An exposed phenylalanine on a helix marks the binding site studied here on hydrogenase maturation peptidase HycI from a Thermoplasmatota archaeon. Polar helical residues and several loops surround it, and a 79-residue minibinder lies across this surface with its second and third helices. All structures and effects below come from a structural model, so they are plausible predictions that no experiment has checked.

Target sequence: MPDKLLLGVGNDIRGDDAVGEAVVREFDSKEWDTIDCGSVPENHITLIEEDLYELVVIVDAAHMELEPGEIRIVPRELLGVFTMSTHALPLSTVMDFLDKKVGEVFLIGIQPKDMSLKEGMTPELKKAKNKMIELLNSGRWRDIPKLKKK

Starting binder, the first baseline: NSLSREERKEAILELAREGVSAVSEYAEKNGQEGRVKKSVEQFLEQLKIRLEDDEDDDDIIESIRNFVKIMLYLIKENQ

The predicted pose of the binder on its target:
Amino acid sequence: MPDKLLLGVGNDIRGDDAVGEAVVREFDSKEWDTIDCGSVPENHITLIEEDLYELVVIVDAAHMELEPGEIRIVPRELLGVFTMSTHALPLSTVMDFLDKKVGEVFLIGIQPKDMSLKEGMTPELKKAKNKMIELLNSGRWRDIPKLKKK
Amino acid sequence: NSLSREERKEAILELAREGVSAVSEYAEKNGQEGRVKKSVEQFLEQLKIRLEDDEDDDDIIESIRNFVKIMLYLIKENQ
């Protein structure tokens, strides 16, 4: 049984807001379980058994005041500073809940370009998706820069 | 039941208010009312947006139930 879990959050009818889901749908690894949460992570995380996972990584589109396709580890303290994708339960509450049940929790944000109502991501976000998958497969996702307040 | 779309949305909002009330009461009894206030307000604001966007009623109802479960769990674990 994998001890790592990847959660994709987003909305695939909102352009680049699909990126978290796209990563999860295309990532295939024997070392990770994956869940495509869509816009309702709360409907999926309540099923997670205590101490089952050592690591949970959440991938979401995030407006971080960066160039489109930029990828950052988002520290908990910056969730209120930058705009995350829209969902019913705040990601801070999702992360608080997971902190009680798993070893480590990380949020990885990907800077969107276009989140208008349409299917399909911009070329920049398709490239970012592929880079995110490469980083997950290589274990180098931990080297992703942390988001900093400027 | 043959409720209109607007009547169903109002019923879902009332269910959400009941869930929030239960969370808030439990938090108050455990000295944590201030801790949950922001999460409760954000949940209701986001829920109203999703109802206006005509999202799946069953997903929203399940979301309300899971919100209550998550918040009660967090209050208990903070004791």
């Amino acid at each position: 049984m994998p001890d790592k879990l990847l959660l994709g959050v987003g909305n695939d009818i909102r352009g680049d807001d699909a990126v978290g889901e796209a990563v999860v749908r295309e990532f295939d690894s024997k070392e990770w379980d994956t869940i495509d949460c869509g816009s309702v992570p709360e409907n999926h995380i309540t099923l997670i058994e205590e101490d089952l996972y050592e690591l949970v990584v959440i991938v979401d589109a995030a407006h971080m005041e960066l160039e489109p396709g930029e990828i950052r580890i988002v520290p908990r303290e910056l969730l209120g500073v930058f705009t995350m994708s829209t969902h019913a339960l705040p990601l801070s509450t999702v992360m608080d809940f997971l902190d009680k049940k798993v070893g480590e929790v990380f949020l990885i944000g990907i800077q969107p370009k276009d989140m208008s109502l349409k299917e399909g991501m911009t070329p920049e976000l398709k490239k970012a998706k592929n880079k995110m998958i490469e980083l997950l497969n290589s274990g180098r996702w931990r080297d992703i820069p942390k988001l900093k307040k400027k | 039941n043959s409720l209109s779309r607007e009547e169903r949305k109002e019923a879902i909002l009332e269910l959400a208010r009941e869930g929030v009330s239960a969370v808030s009461e439990y938090a108050e009894k455990n000295g944590q009312e201030g801790r949950v206030k922001k999460s409760v307000e954000q949940f209701l604001e986001q829920l109203k947006i999703r109802l206006e966007d005509d999202e799946d009623d069953d997903d929203i109802i399940e979301s309300i139930r899971n919100f209550v479960k998550i918040m009660l769990y967090l209050i208990k674990e903070n004791q």

The first design combines S63T and E77K on helix 3. Binder Ser63 hydrogen-bonds to target Glu42 and has a backbone hydrogen bond with Asn43, while binder Glu77 rests against target Lys100. The pair is predicted to weaken binding and is dropped. Lys77 gains a salt bridge to target Glu50, but Thr63 loses the Asn43 bond, perhaps because a branched side chain sits less easily there.

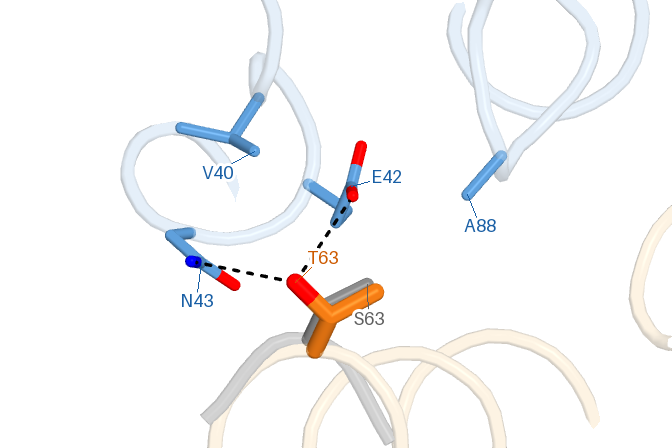
S63T near target Glu42 and Asn43, with the old side chain gray, the new one orange and target residues blue. These views use one predicted model apiece and draw its polar contacts as dashes; the text counts only contacts that most of the models share.

D59E, E62L and L74F come next. Binder Asp59 and Glu62 both meet target Asn43, and binder Leu74 lies against target Asp96 and Lys100. Predicted affinity falls sharply, so the baseline stands. Glu59 and Leu62 still reach Asn43, whereas Phe74 loses Lys100. The rigid ring may fit poorly, although this small change in contacts hardly explains so large a drop.

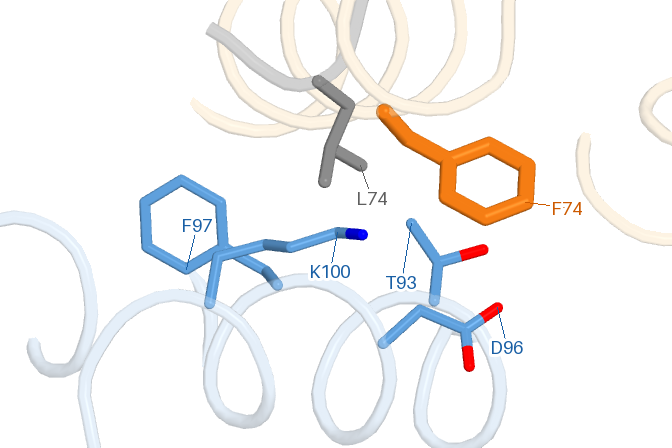
L74F beside target Asp96, Phe97 and Lys100.

Another design pairs E62L with N66K. Next to the Glu62 contact with target Asn43, binder Asn66 hydrogen-bonds to both Asn43 and Thr46 of the target. The result is far less likely to bind, by the model, and is discarded. No reliable binding arrangement emerges. Lysine probably cannot replace a short amide that both donates and accepts hydrogen bonds, though Leu62 may share the blame.

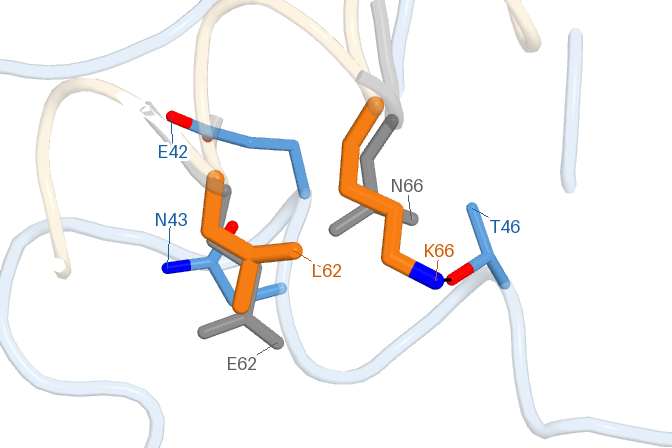
N66K and E62L with target Glu42, Asn43 and Thr46.

D59E is then combined with F67M, where the binder's phenylalanine touches target Leu89. This is predicted to be helpful and becomes the baseline. Glu59 keeps its backbone hydrogen bond with target Asn43 and also reaches Val40. Met67 holds on to Leu89, which binder Phe43 and Ile70 now contact too. Flexible methionine may let these neighbors close around the leucine, but neither mutation is tested alone.

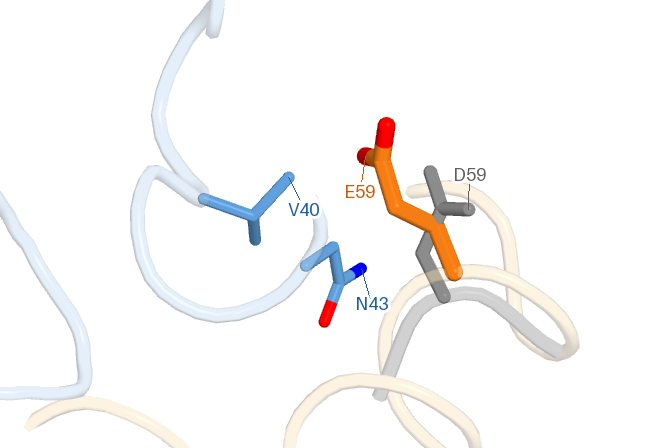
D59E near target Val40 and Asn43.

N66S and L74I alter the binder residues that bridge target Asn43 and Thr46 and that touch target Asp96 and Lys100, respectively. Predicted affinity falls, and neither is kept. Ser66 retains the Asn43 bond but seems too short for Thr46, and Ile74 trades Lys100 for Phe97. A new hydrogen bond from binder Tyr73 to target Glu50 apparently does not compensate.

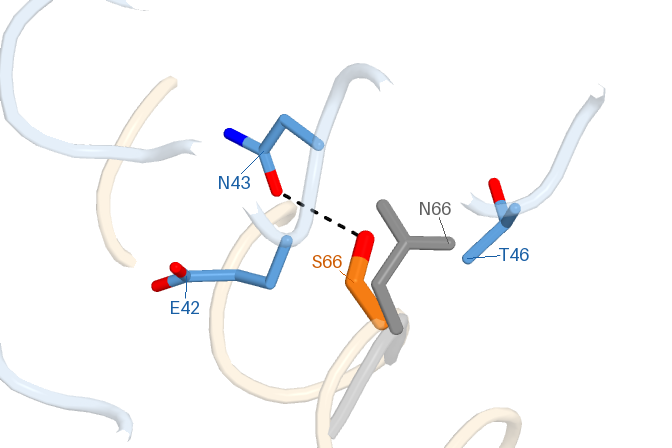
N66S with target Glu42, Asn43 and Thr46.

The following design carries Q42I, F43M and I70R. Binder Gln42 touches target Pro90, and binder Phe43 covers target Ala88 and Leu89. Binder Ile70 nestles among target Glu42, Ile45, Thr46, Leu89 and Phe97. The mutations are predicted to be very harmful and are abandoned. The model cannot place this binder with confidence, plausibly because arginine brings a long, charged side chain into a largely hydrophobic pocket.

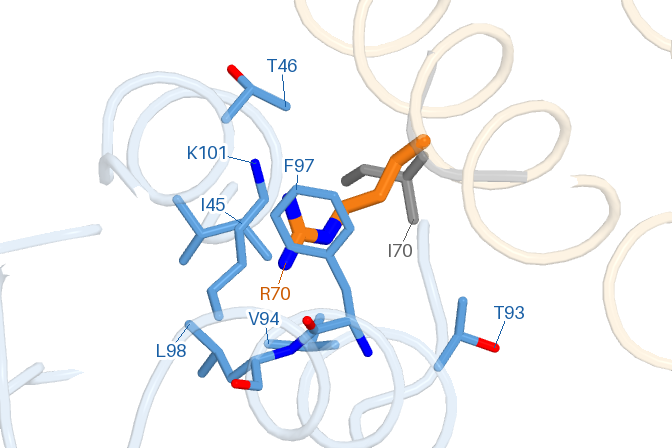
I70R, overlaid on the earlier design's pose, with target Ile45, Thr46 and Phe97.

F43Y, R50H and R65I are tried together. Binder Phe43 covers target Ala88 and Leu89, binder Arg50 only grazes target Ser39, Val40 and Ala88, and binder Arg65 has no lasting contact. The set is predicted to strengthen binding and forms the new baseline. Tyr43 preserves the ring's contacts, and Ile65 stays off the interface. His50 settles against target Ser39, His87 and Ala88 and hydrogen-bonds to the Ala88 backbone, suggesting that a compact side chain suits these loops.

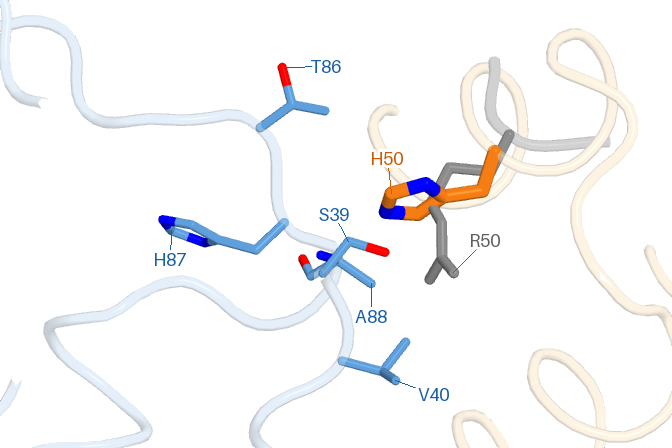
R50H among target Ser39, His87 and Ala88.

S4T and I49E change binder residues in the N-terminal loop and helix 2, neither in steady contact with the target. They are predicted to be harmless but bring no gain, and are left out. The replacements make no steady contact either, which probably explains the tolerance.

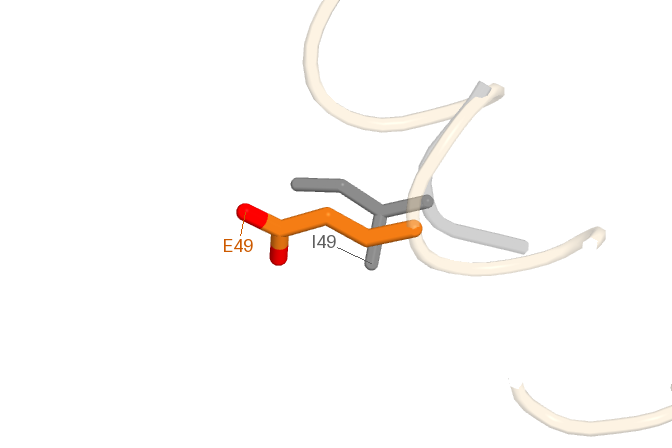
I49E, with no target residue close enough to draw.

H50R, E62R and N66D affect the binder's contacts with the target's Ala88 loop, Asn43 and the Asn43/Thr46 pair, respectively. This design is less likely to bind, by the model, and the baseline is retained. Arg50 merely brushes the loops, while Arg62 still touches Asn43. Asp66 bonds to Thr46 but no longer to Asn43, perhaps because a carboxylate cannot donate a hydrogen bond. It also places a negative charge beside target Glu42.

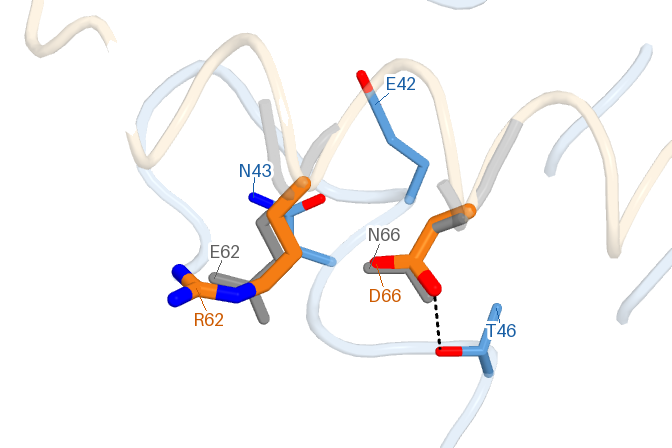
N66D and E62R near target Glu42, Asn43 and Thr46.

G34E and K48I on helix 2 accompany I60L on helix 3, all at binder positions without persistent target contacts. Predicted affinity is essentially unchanged, so they are not adopted. The new side chains also stay clear of the target, which presumably leaves the interface undisturbed.

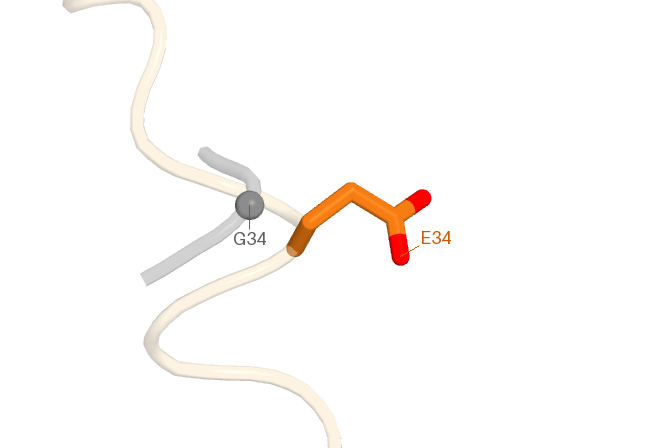
G34E, with no target residue within drawing range.

In the design with S39D and E55I, the original binder serine hydrogen-bonds to target Thr93, and the loop glutamate skims target Asn11 and Ser39. The predicted effect is neutral, and the baseline stays. Asp39 maintains the Thr93 bond, while Ile55 remains marginal. Binder His50 and Asp53 gain hydrogen bonds to the target's Ser39 backbone and Asn11, respectively, but binder Glu59 loses target Val40. These shifts may cancel.

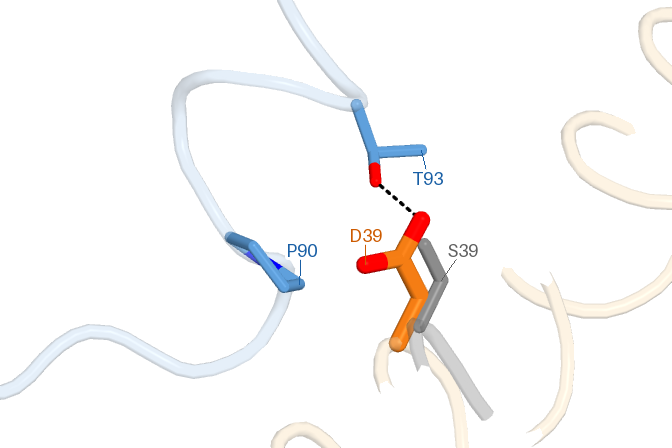
S39D beside target Pro90 and Thr93.

Y43R and E62R replace the binder ring over target Ala88 and Leu89 and the glutamate beside target Asn43. They are predicted to weaken binding greatly and are set aside. Arg43 forms a salt bridge with target Glu42 and bonds to the Ala88 backbone, but it leaves Leu89. Binder His50 loses its own bond to that backbone, and Arg62 scarcely reaches Asn43. The new polar contacts seem a poor exchange for nonpolar cover.

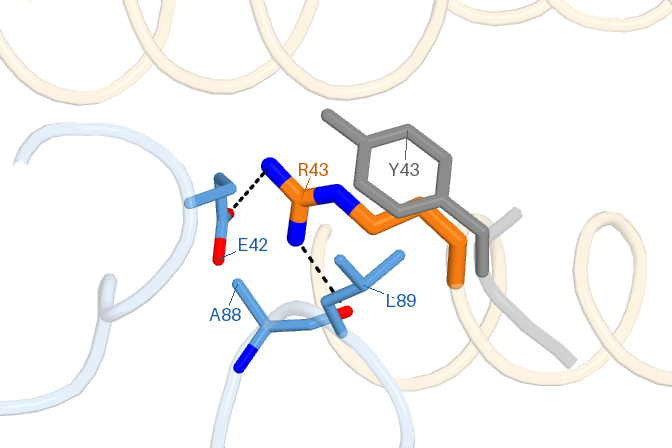
Y43R with target Glu42, Ala88 and Leu89.

H50I and D53Y both lie on helix 2, where binder His50 bonds to the target's Ala88 backbone and binder Asp53 forms a salt bridge with target Arg14. Predicted affinity rises, and this design becomes the baseline. Both interactions disappear, but Ile50 fits against target Ser39, Thr86, His87 and Ala88, and Tyr53 lies on target Asn11 and Ile13 while hydrogen-bonding to Asn11. Broader burial of the loops probably outweighs the lost polar bonds.

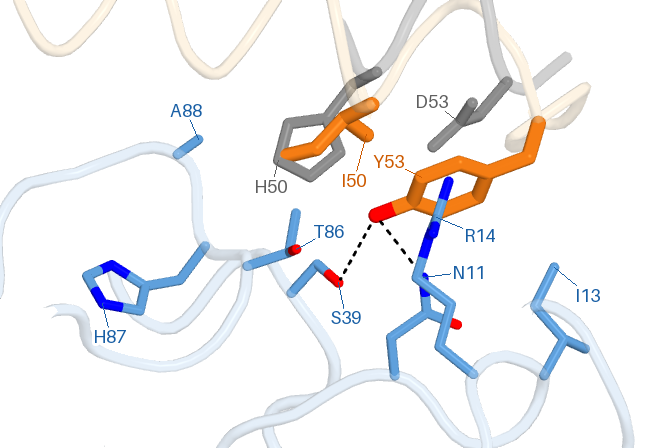
H50I and D53Y with target Asn11, Ile13, Ser39, Thr86, His87 and Ala88.

L47G, I50A and I70E follow. Binder Leu47 lightly touches target Ala88, binder Ile50 sits against the Ser39 and Ala88 loops, and binder Ile70 fills the pocket by target Phe97. The design is much less likely to bind, by the model, and is not pursued. Its position on the target is uncertain. Glycine may destabilize the helix, alanine removes bulk, and glutamate, like arginine before it, would bury a charge.

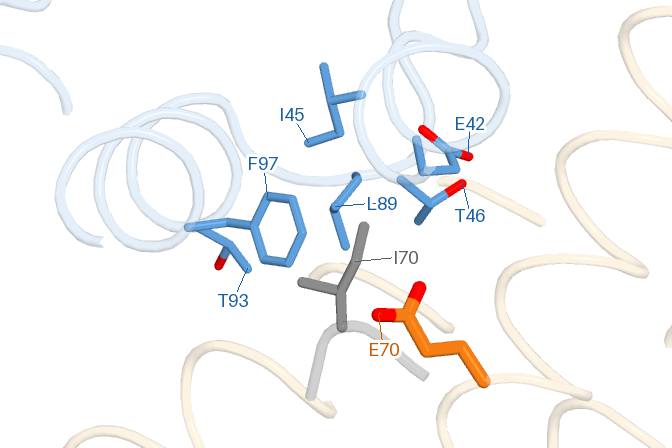
I70E, superimposed on the earlier design's pose, with target Ile45, Leu89 and Phe97.

Q42W, Y43M and Y53L change the helix 2 residues that touch target Pro90, Ala88 and Leu89, and Asn11 and Ile13, respectively. A severe weakening of binding is predicted, so none is carried forward. The binder shifts, and no replacement keeps steady contact. Binder Ser39 and Gln46 also lose their partners, although binder Met67 gains target Glu42. Removing both rings while adding a bulky tryptophan may unseat the helix.

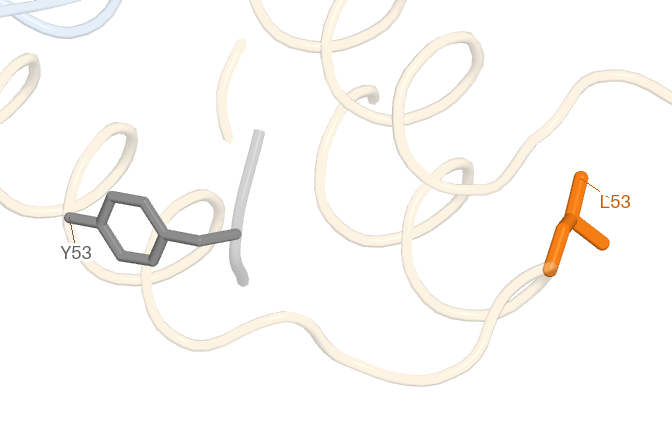
Y53L, with the old binder overlaid on the new pose and no target residue near enough to draw.

E62Q and Y73W modify binder Glu62, beside target Asn43, and binder Tyr73, which lies against target Phe97, Lys100 and Lys101. The pair is predicted to be harmful, leaving the baseline in place. Both replacements keep the same partners, so the contacts do not explain the decline.

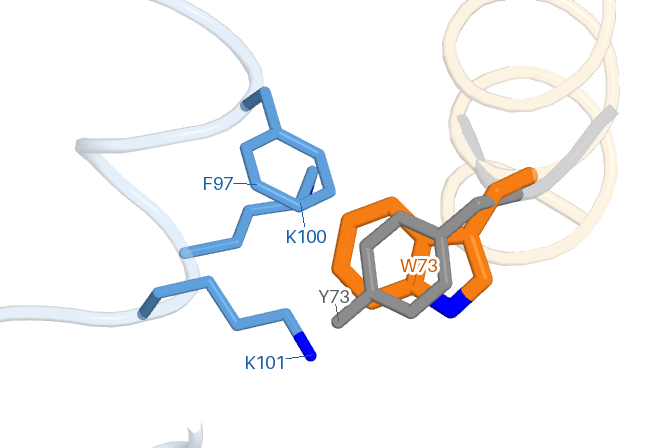
Y73W against target Phe97, Lys100 and Lys101.

The best design overall carries F43Y, R50I, D53Y, D59E, R65I and F67M, and is predicted to bind far better than the starting binder, with a confidently modelled interface.

Final binder: NSLSREERKEAILELAREGVSAVSEYAEKNGQEGRVKKSVEQYLEQLKIILEYDEDDDEIIESIINMVKIMLYLIKENQ

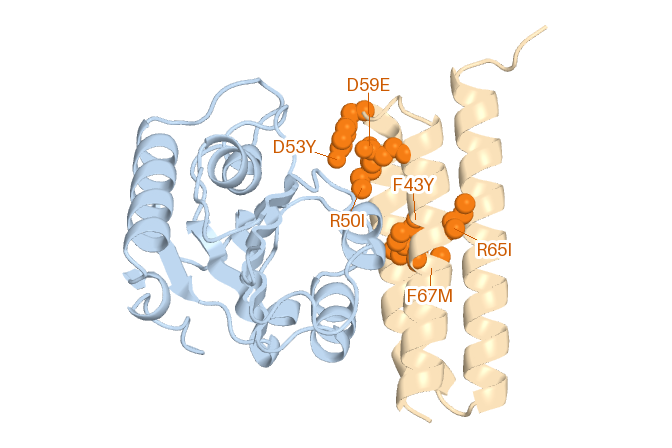
The final complex, with the target pale blue, the binder pale orange and side chains that differ from the start as orange spheres.

For this target, the predictions favor a hydrophobic center, with binder Ile70 in the pocket by target Ile45, Leu89 and Phe97, and Met67 and an aromatic residue at binder position 43 enclosing Leu89. On the target's loops they favor a compact side chain such as isoleucine at binder position 50 and tyrosine at 53. Along the target's Glu42 to Thr46 stretch, they favor short hydrogen-bonding residues, binder Ser63 and Asn66, supported by Glu59 and Glu62. Binder Tyr73 and Leu74 are best retained near target Lys100, while binder position 39 accepts serine or aspartate opposite target Thr93.

The predictions disfavor charge at binder position 70, loss of the ring at 43, and replacement of Glu62 or Asn66, although these mutations always come with others and their individual effects remain inferences. Mutations confined to positions away from the interface bring little, and a new salt bridge does not appear to repay the loss of close packing.